Scientist: This site mixes charged side chains, exposed backbone and small hydrophobic patches, so how does an antibody repay the cost of stripping water from it? The target is the thiamin/hydroxymethyl pyrimidine-binding YkoF putative domain-containing protein of Koleobacter methoxysyntrophicus, possibly just one domain of it.

Target sequence: MSCQLAFYPLETKNINDAVNQVLSIIDTAPVQSETTPLNTLIFGELENIVKLLEKIASVMDKRGIKFAMQVSLSNHCGCKG

Starting Fv: VH: EVQLVESGGGLVQPGGSLRLSCAASGFTSSSYSIHWVRQAPGKGLEWVGWIYLSKGYTDYADSVKGRFTISADTSKNTAYLQMNSLRAEDTAVYYCARLKQDENYWGQGTLVTVSS VL: DIQMTQSPSSLSASVGDRVTITCRASQDIHDDLAWYQQKPGKAPKLLIYSADKLLSGVPSRFSGSGSGTDFTLTISSLQPEDFATYYCQQHDDLVWTFGQGTKVEIK

Backbone model:
Amino acid sequence: MSCQLAFYPLETKNINDAVNQVLSIIDTAPVQSETTPLNTLIFGELENIVKLLEKIASVMDKRGIKFAMQVSLSNHCGCKG
Amino acid sequence: EVQLVESGGGLVQPGGSLRLSCAASGFTSSSYSIHWVRQAPGKGLEWVGWIYLSKGYTDYADSVKGRFTISADTSKNTAYLQMNSLRAEDTAVYYCARLKQDENYWGQGTLVTVSS
Amino acid sequence: DIQMTQSPSSLSASVGDRVTITCRASQDIHDDLAWYQQKPGKAPKLLIYSADKLLSGVPSRFSGSGSGTDFTLTISSLQPEDFATYYCQQHDDLVWTFGQGTKVEIK
């Protein structure tokens, strides 16, 4: 399974800080990931990807960071998903 | 294989400063997080903080906020723990670690002793 | 920071005994709990992540359960090599915390 994630902090002066919090959440998750200037590509089991997306939202809510997030899922690629 | 090596531990007086290094090797990515975890003699594990190496973002446990700073030199795959205003309770073996939920790698640890 | 409280602080048991260690979080951490084993003079070894997922190479006598705030590590038949201190650790928040540890001694 592959996932494309674009994360957009809203109403914050610390945009890079919010993005880097999300990147660290992804980095510790039981998935493979690759970050580009435009998005983060995530590869792994669907269950782990869905749990990761839920955790990102939960942590941002807990820290009072407003956000928007665009997610594309695919079961088709040459990836190990 | 991932390997982590801490260095820079030693004896320091209360109120003093010390910088620890964590040299990382064997990573296939230049972008990953490194955690610092300490263990006082005969005591439990305490998470200290982390850094996401390529971006420099950090977070810390309350017990060290404002006194400790984690940084990195991504060209050397090395993270640093700068410890200021040291107290006797900071005496511990300090580990650097690569901690994923399903996979982790630990260094051997370096001892920091804070004593007058 | 999320407080993690382990029980008991120490225990003694015989080879073959069933051992249960509990861990309580100060708030809901979903299933974001890991269990570690640490032997004297060694770095901790990860046993279980996401409350109940056993790492490859960890003996099947180890199991984990729980969600929310209450979690359990079980060793179904204690072996001599299981003498160690066990820690729970939450990874629900960006700031991680460990429990205080449970020392398991073999009689």

Colleague: The structures and binding effects we discuss all come from computation, not measurement. Numbering is sequential along each chain. Antibody residues carry VH or VL, and unlabelled ones belong to the target. Each mutant is built on the running best and compared with it.

Scientist: VH Y52 lies against L23 and D27. What does VH Y52->F do?

Colleague: It is predicted to be neutral, so the starting design remains the running best. Phenylalanine touches the same residues, suggesting that the hydroxyl adds little in this pose.

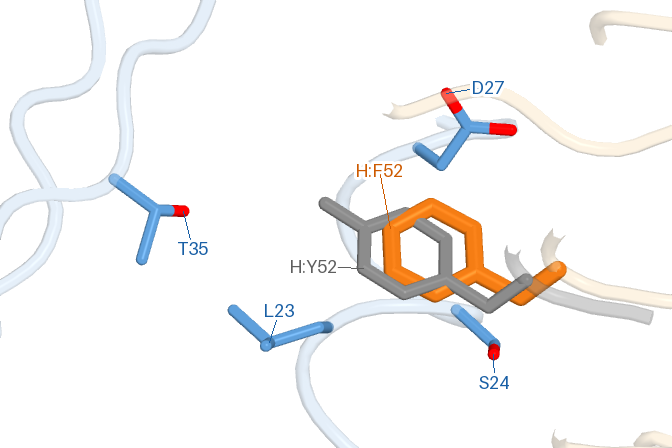
VH Y52->F beside target L23, S24, D27 and T35, with the old side chain gray, the new one orange and target residues blue. These views use one predicted model apiece and draw its polar contacts as dashes; the discussion ignores those that don't recur across predictions.

Scientist: VH K100, in CDR-H3, hydrogen-bonds to the backbone of D27, A29 and V31 and touches T28. How about VH K100->Y?

Colleague: That is expected to reduce affinity sharply, and it is dropped. The complex can no longer be modelled reliably. Lysine's ammonium group can donate to several carbonyls where a helix ends, which tyrosine probably cannot reproduce.

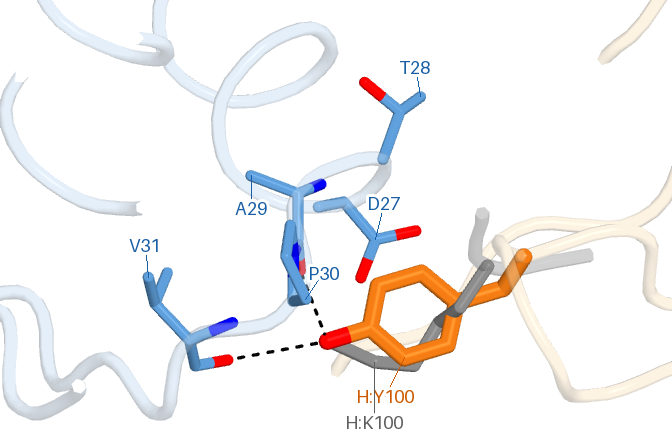
VH K100->Y with target D27, T28, A29, P30 and V31.

Scientist: VH D59 forms a salt bridge with R63. What if VH D59->R reverses the charge?

Colleague: The predicted effect is neutral, and the running best stands. Arginine pairs with D17 instead. VH S31 and VH Y52 reach T35, while VL H91 loses K55 and VL D92 loses K62. Gains and losses seem to cancel.

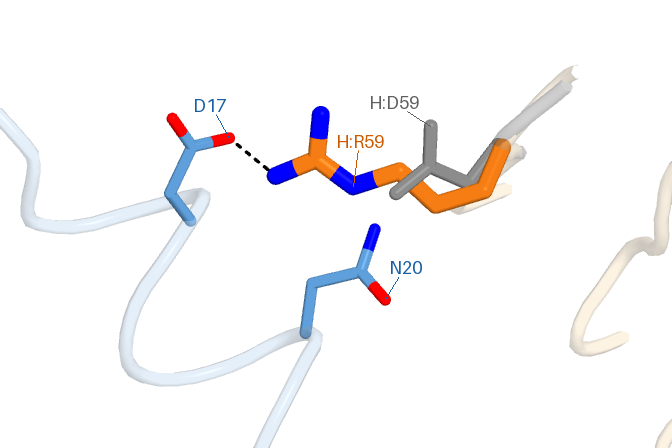
VH D59->R near target D17 and N20, with the old binder laid onto the new pose.

Scientist: VH L99 only grazes T28. What happens with VH L99->H?

Colleague: It is predicted to be strongly deleterious and is discarded. No dependable pose emerges. So slight a contact does not explain this; perhaps leucine supports the shape of CDR-H3.

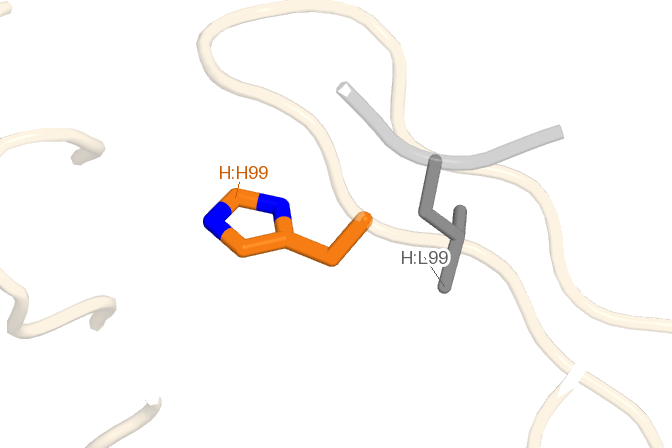
VH L99->H, with no target residue near enough to be drawn.

Scientist: Consider VH Y57->G + VH K100->S + VL Y49->L. The tyrosines touch N20 and Q21, and P30, respectively, and the lysine holds that stretch of backbone.

Colleague: Expected affinity falls steeply, so none is kept. The binding mode becomes uncertain. Losing the lysine is a plausible cause, given the earlier tyrosine mutant, but these changes cannot be separated.

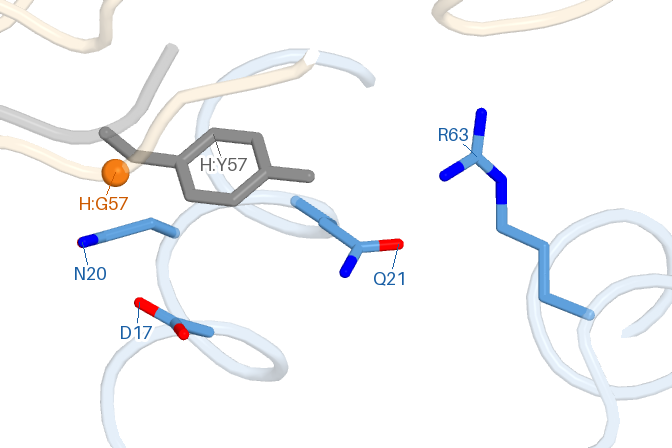
VH Y57->G with target D17, N20, Q21 and R63.

Scientist: VH Q101 makes a backbone-to-backbone hydrogen bond with T28 and rests against A29 and P30. And VH Q101->E?

Colleague: This change is predicted to be beneficial and becomes the running best. Glutamate preserves those contacts and adds a salt bridge with K55. Being nearly the same shape as glutamine, it probably supplies a complementary charge without disturbing the loop.

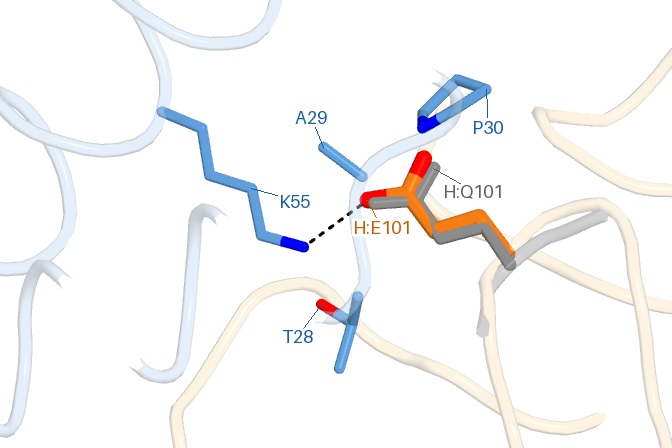
VH Q101->E with target T28, A29, P30 and K55.

Scientist: VL D92, in CDR-L3, pairs with K62. How does VL D92->Y fare?

Colleague: It comes out neutral in the predictions and is not adopted here. Tyrosine hydrogen-bonds to S58 and lies along S58, V59 and K62. VL D32 gains a bridge to K55, while VL L94 loses V59. The new contacts apparently just offset the old.

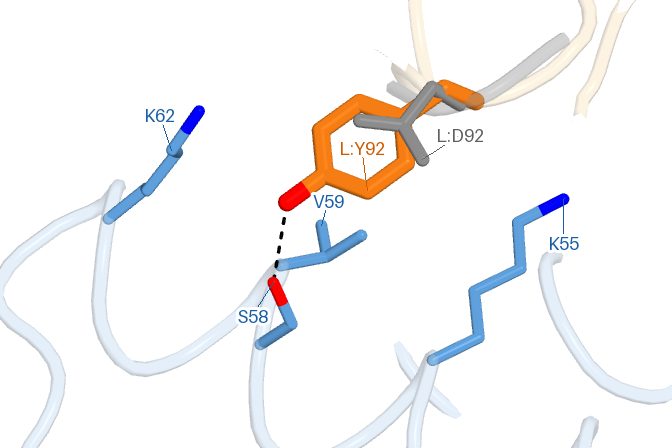
VL D92->Y with target K55, S58, V59 and K62.

Scientist: What about VH S31->G + VH Y57->S + VL L94->E? The serine brushes D27, the tyrosine covers N20 and Q21, and the leucine nestles among Q21, I25, V59 and R63.

Colleague: Together they are expected to reduce affinity, so we leave them. Glycine still brushes D27, the new serine hydrogen-bonds to N20, and glutamate pairs with R63. But the leucine's packing disappears, as does the bridge from VH E101 to K55. The polar gains may not repay those losses, though no change can be singled out.

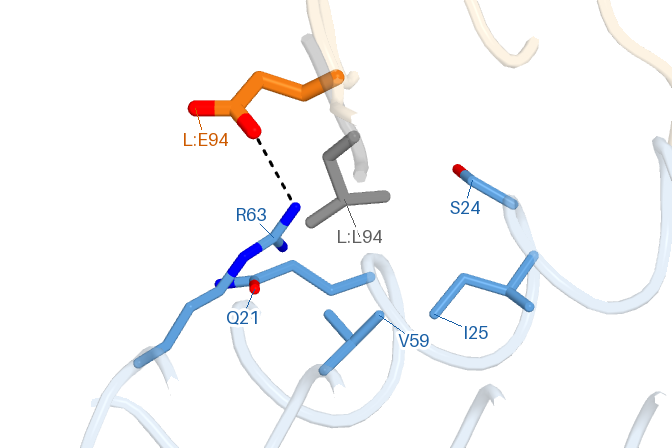
VL L94->E with target Q21, S24, I25, V59 and R63.

Scientist: VL D93 has a salt bridge with R63 in the running best. What does VL D93->P bring?

Colleague: A deleterious effect is predicted, and aspartate stays. Proline contacts I25, K55 and V59, but the bridge is gone and VL L94 loses V59. The charge may matter here, or proline may constrain the loop unfavorably.

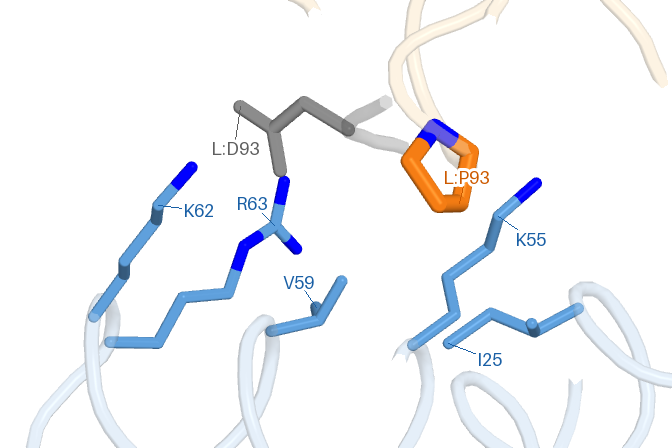
VL D93->P with target I25, K55, V59, K62 and R63.

Scientist: Framework residue VL Y49 leans on P30. What about VL Y49->H?

Colleague: It is predicted to be neutral, leaving the running best unchanged. Histidine makes no persistent target contact, so the tyrosine's touch on P30 probably contributes little.

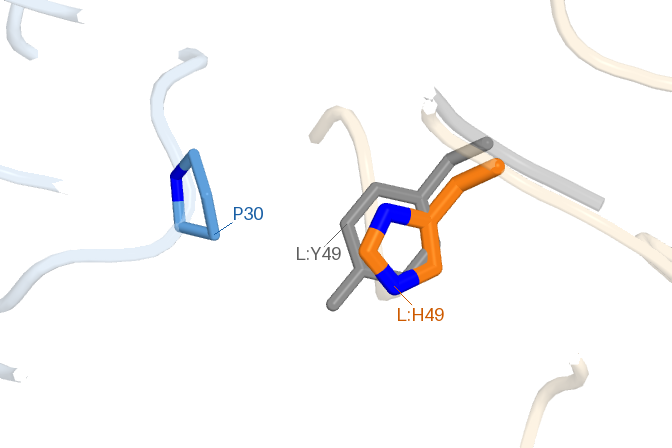
VL Y49->H with target P30.

Scientist: VH S31, in CDR-H1, has only that faint contact with D27. How does VH S31->D turn out?

Colleague: It is expected to enhance affinity and is carried forward. Aspartate still just skims D27, while VH E101 gains a salt bridge with K51. The local contacts do not explain the gain, which may be indirect.

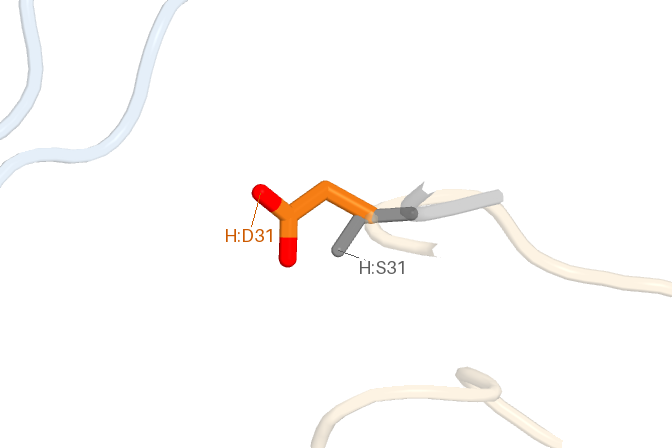
VH S31->D, with no target residue close enough to appear.

Scientist: Take VL D31->Y + VL D32->V + VL L94->F. Both aspartates currently pair with K51, and the leucine sits among Q21, I25, V59 and R63.

Colleague: The combination is predicted to be highly deleterious and is set aside. The antibody has no trustworthy placement. Removing the acids facing K51 could be responsible, as could crowding by phenylalanine.

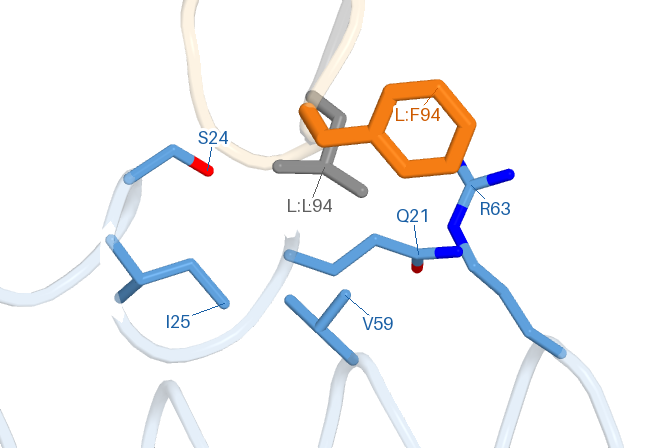
VL L94->F with target Q21, S24, I25, V59 and R63.

Scientist: With the leucine in that same setting, what does VL L94->M do alone?

Colleague: Expected affinity is about the same, so leucine stays. Methionine reaches the same residues, suggesting that a flexible hydrophobic chain of similar size serves equally well.

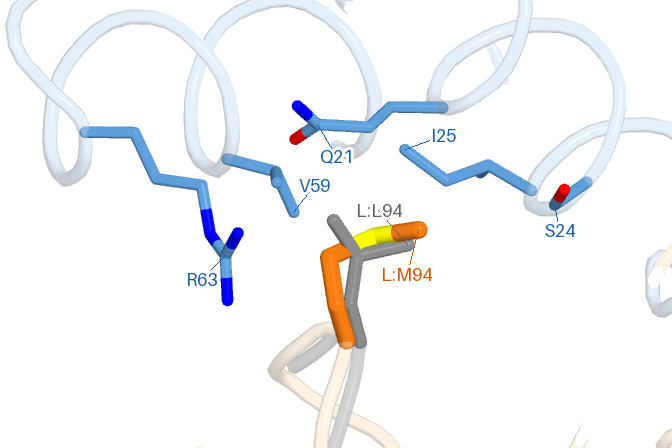
VL L94->M with target Q21, S24, I25, V59 and R63.

Scientist: VH S33 hydrogen-bonds to D27 through backbone and side chain, VH Y52 lies against L23 and D27, and VH R98 forms a salt bridge with D27. What about VH S33->D + VH Y52->G + VH R98->G?

Colleague: A large reduction in affinity is expected, and the mutant is dropped. Its pose cannot be settled. D27 would lose its counter-charge and aromatic cover while gaining an acidic neighbor, and any of these could contribute.

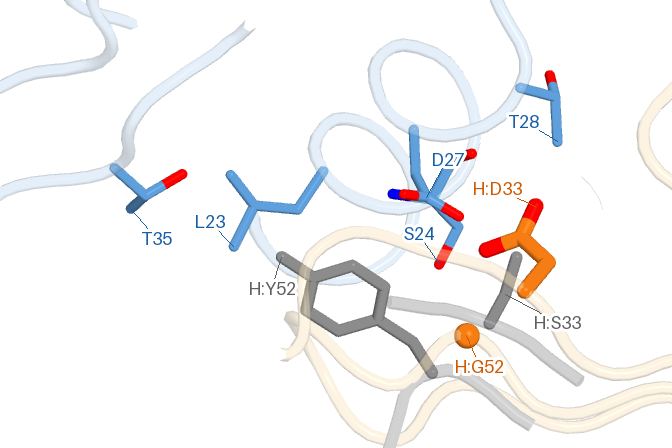
VH Y52->G + VH S33->D laid onto the earlier design's pose, with target L23, S24, D27, T28 and T35.

Scientist: And VH Y32->T + VH Y57->S + VL Y49->G? VH Y32 grazes D27, VH Y57 covers N20 and Q21, and VL Y49 now hardly reaches P30.

Colleague: This set is predicted to be deleterious and is not kept. Threonine still grazes D27, serine only skims N20, and glycine has no lasting contact. Removing the rings may cost packing at the interface or within the antibody, but their shares are unknown.

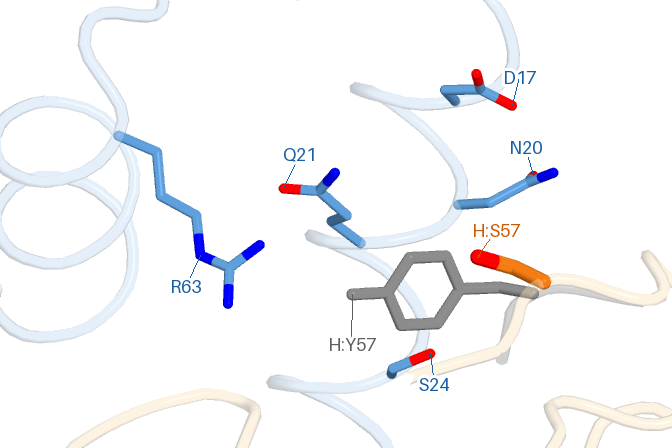
VH Y57->S with target D17, N20, Q21, S24 and R63.

Scientist: How about VH Y57->N + VL D92->Y + VL D93->E? The old residues touch N20 and Q21, pair with K62, and pair with R63, respectively.

Colleague: The prediction is beneficial, making this the running best. Asparagine hydrogen-bonds to N20 and touches L23. Tyrosine bonds to the side chain and backbone of S58 and lies against V59 and K62, while glutamate bridges both K62 and R63. VH D31 reaches E34 and T35, though VH D59 loses R63. VL D92->Y was neutral alone in an earlier background, so the longer acid may complement it by taking over K62, but the credit belongs to the set.

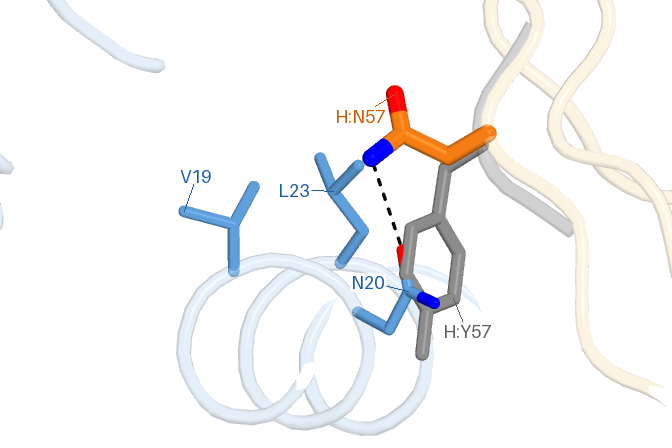
VH Y57->N with target V19, N20 and L23, the old binder laid onto the new pose.

Scientist: VH R98 pairs with D27, and VL E93 with K62 and R63. VL L94 now touches N20 and S24, with a backbone hydrogen bond to Q21. What comes of VH R98->F + VL E93->D + VL L94->A?

Colleague: They are expected to reduce affinity greatly and are discarded. Phenylalanine makes no stable target contact, aspartate retains only R63, and alanine touches N20 and Q21. VH E101 also slips off A29 and P30. Leaving D27 without its arginine is a likely contributor, although that change is never tested alone.

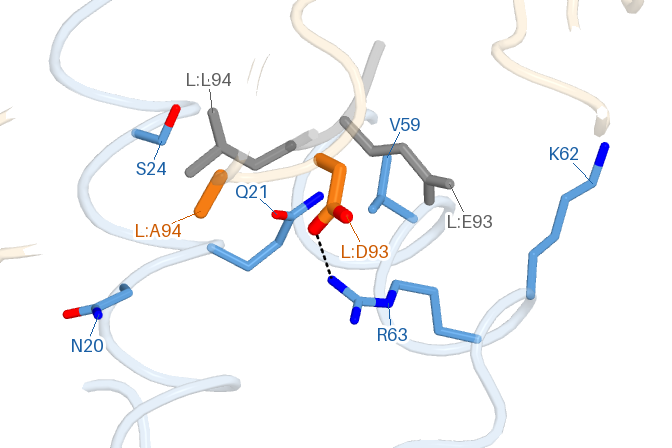
VL L94->A + VL E93->D with target N20, Q21, S24, V59, K62 and R63.

Scientist: Which design is best overall?

Colleague: The one carrying VH S31->D + VH Y57->N + VH Q101->E + VL D92->Y + VL D93->E. It is predicted to be strongly beneficial relative to the start, with a confidently modelled interface.

Final Fv: VH: EVQLVESGGGLVQPGGSLRLSCAASGFTSSDYSIHWVRQAPGKGLEWVGWIYLSKGNTDYADSVKGRFTISADTSKNTAYLQMNSLRAEDTAVYYCARLKEDENYWGQGTLVTVSS VL: DIQMTQSPSSLSASVGDRVTITCRASQDIHDDLAWYQQKPGKAPKLLIYSADKLLSGVPSRFSGSGSGTDFTLTISSLQPEDFATYYCQQHYELVWTFGQGTKVEIK

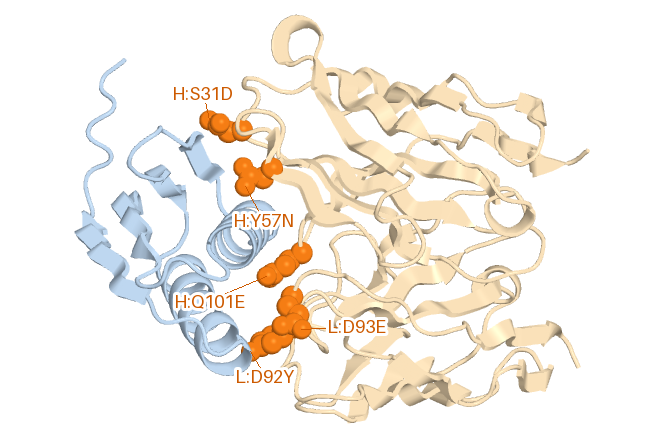
The whole final complex, with the target pale blue, the binder pale orange and side chains that differ from the start as orange spheres.

Scientist: So what does this target want from a binder?

Colleague: The predictions favor donors and positive charge around D27 and the following loop: serine at VH 33, arginine at VH 98 and lysine at VH 100. Only the lysine is probed alone. An aromatic ring at VH 52 covers L23 and D27, and asparagine at VH 57 suits N20.

Toward K55, K62 and R63, they favor acids, at VL 32 and VL 93, with tyrosine at VL 92 along S58 and V59. A medium-sized hydrophobic residue fits VL 94. Glutamate at VH 101 and aspartate at VH 31 are also favored, although the glutamate's lysine bridges are absent from the final model.

They argue against tyrosine at VH 100, histidine at VH 99 and proline at VL 93, and against combinations that strip away D27's partners, the acids of CDR-L1 or several tyrosines at once.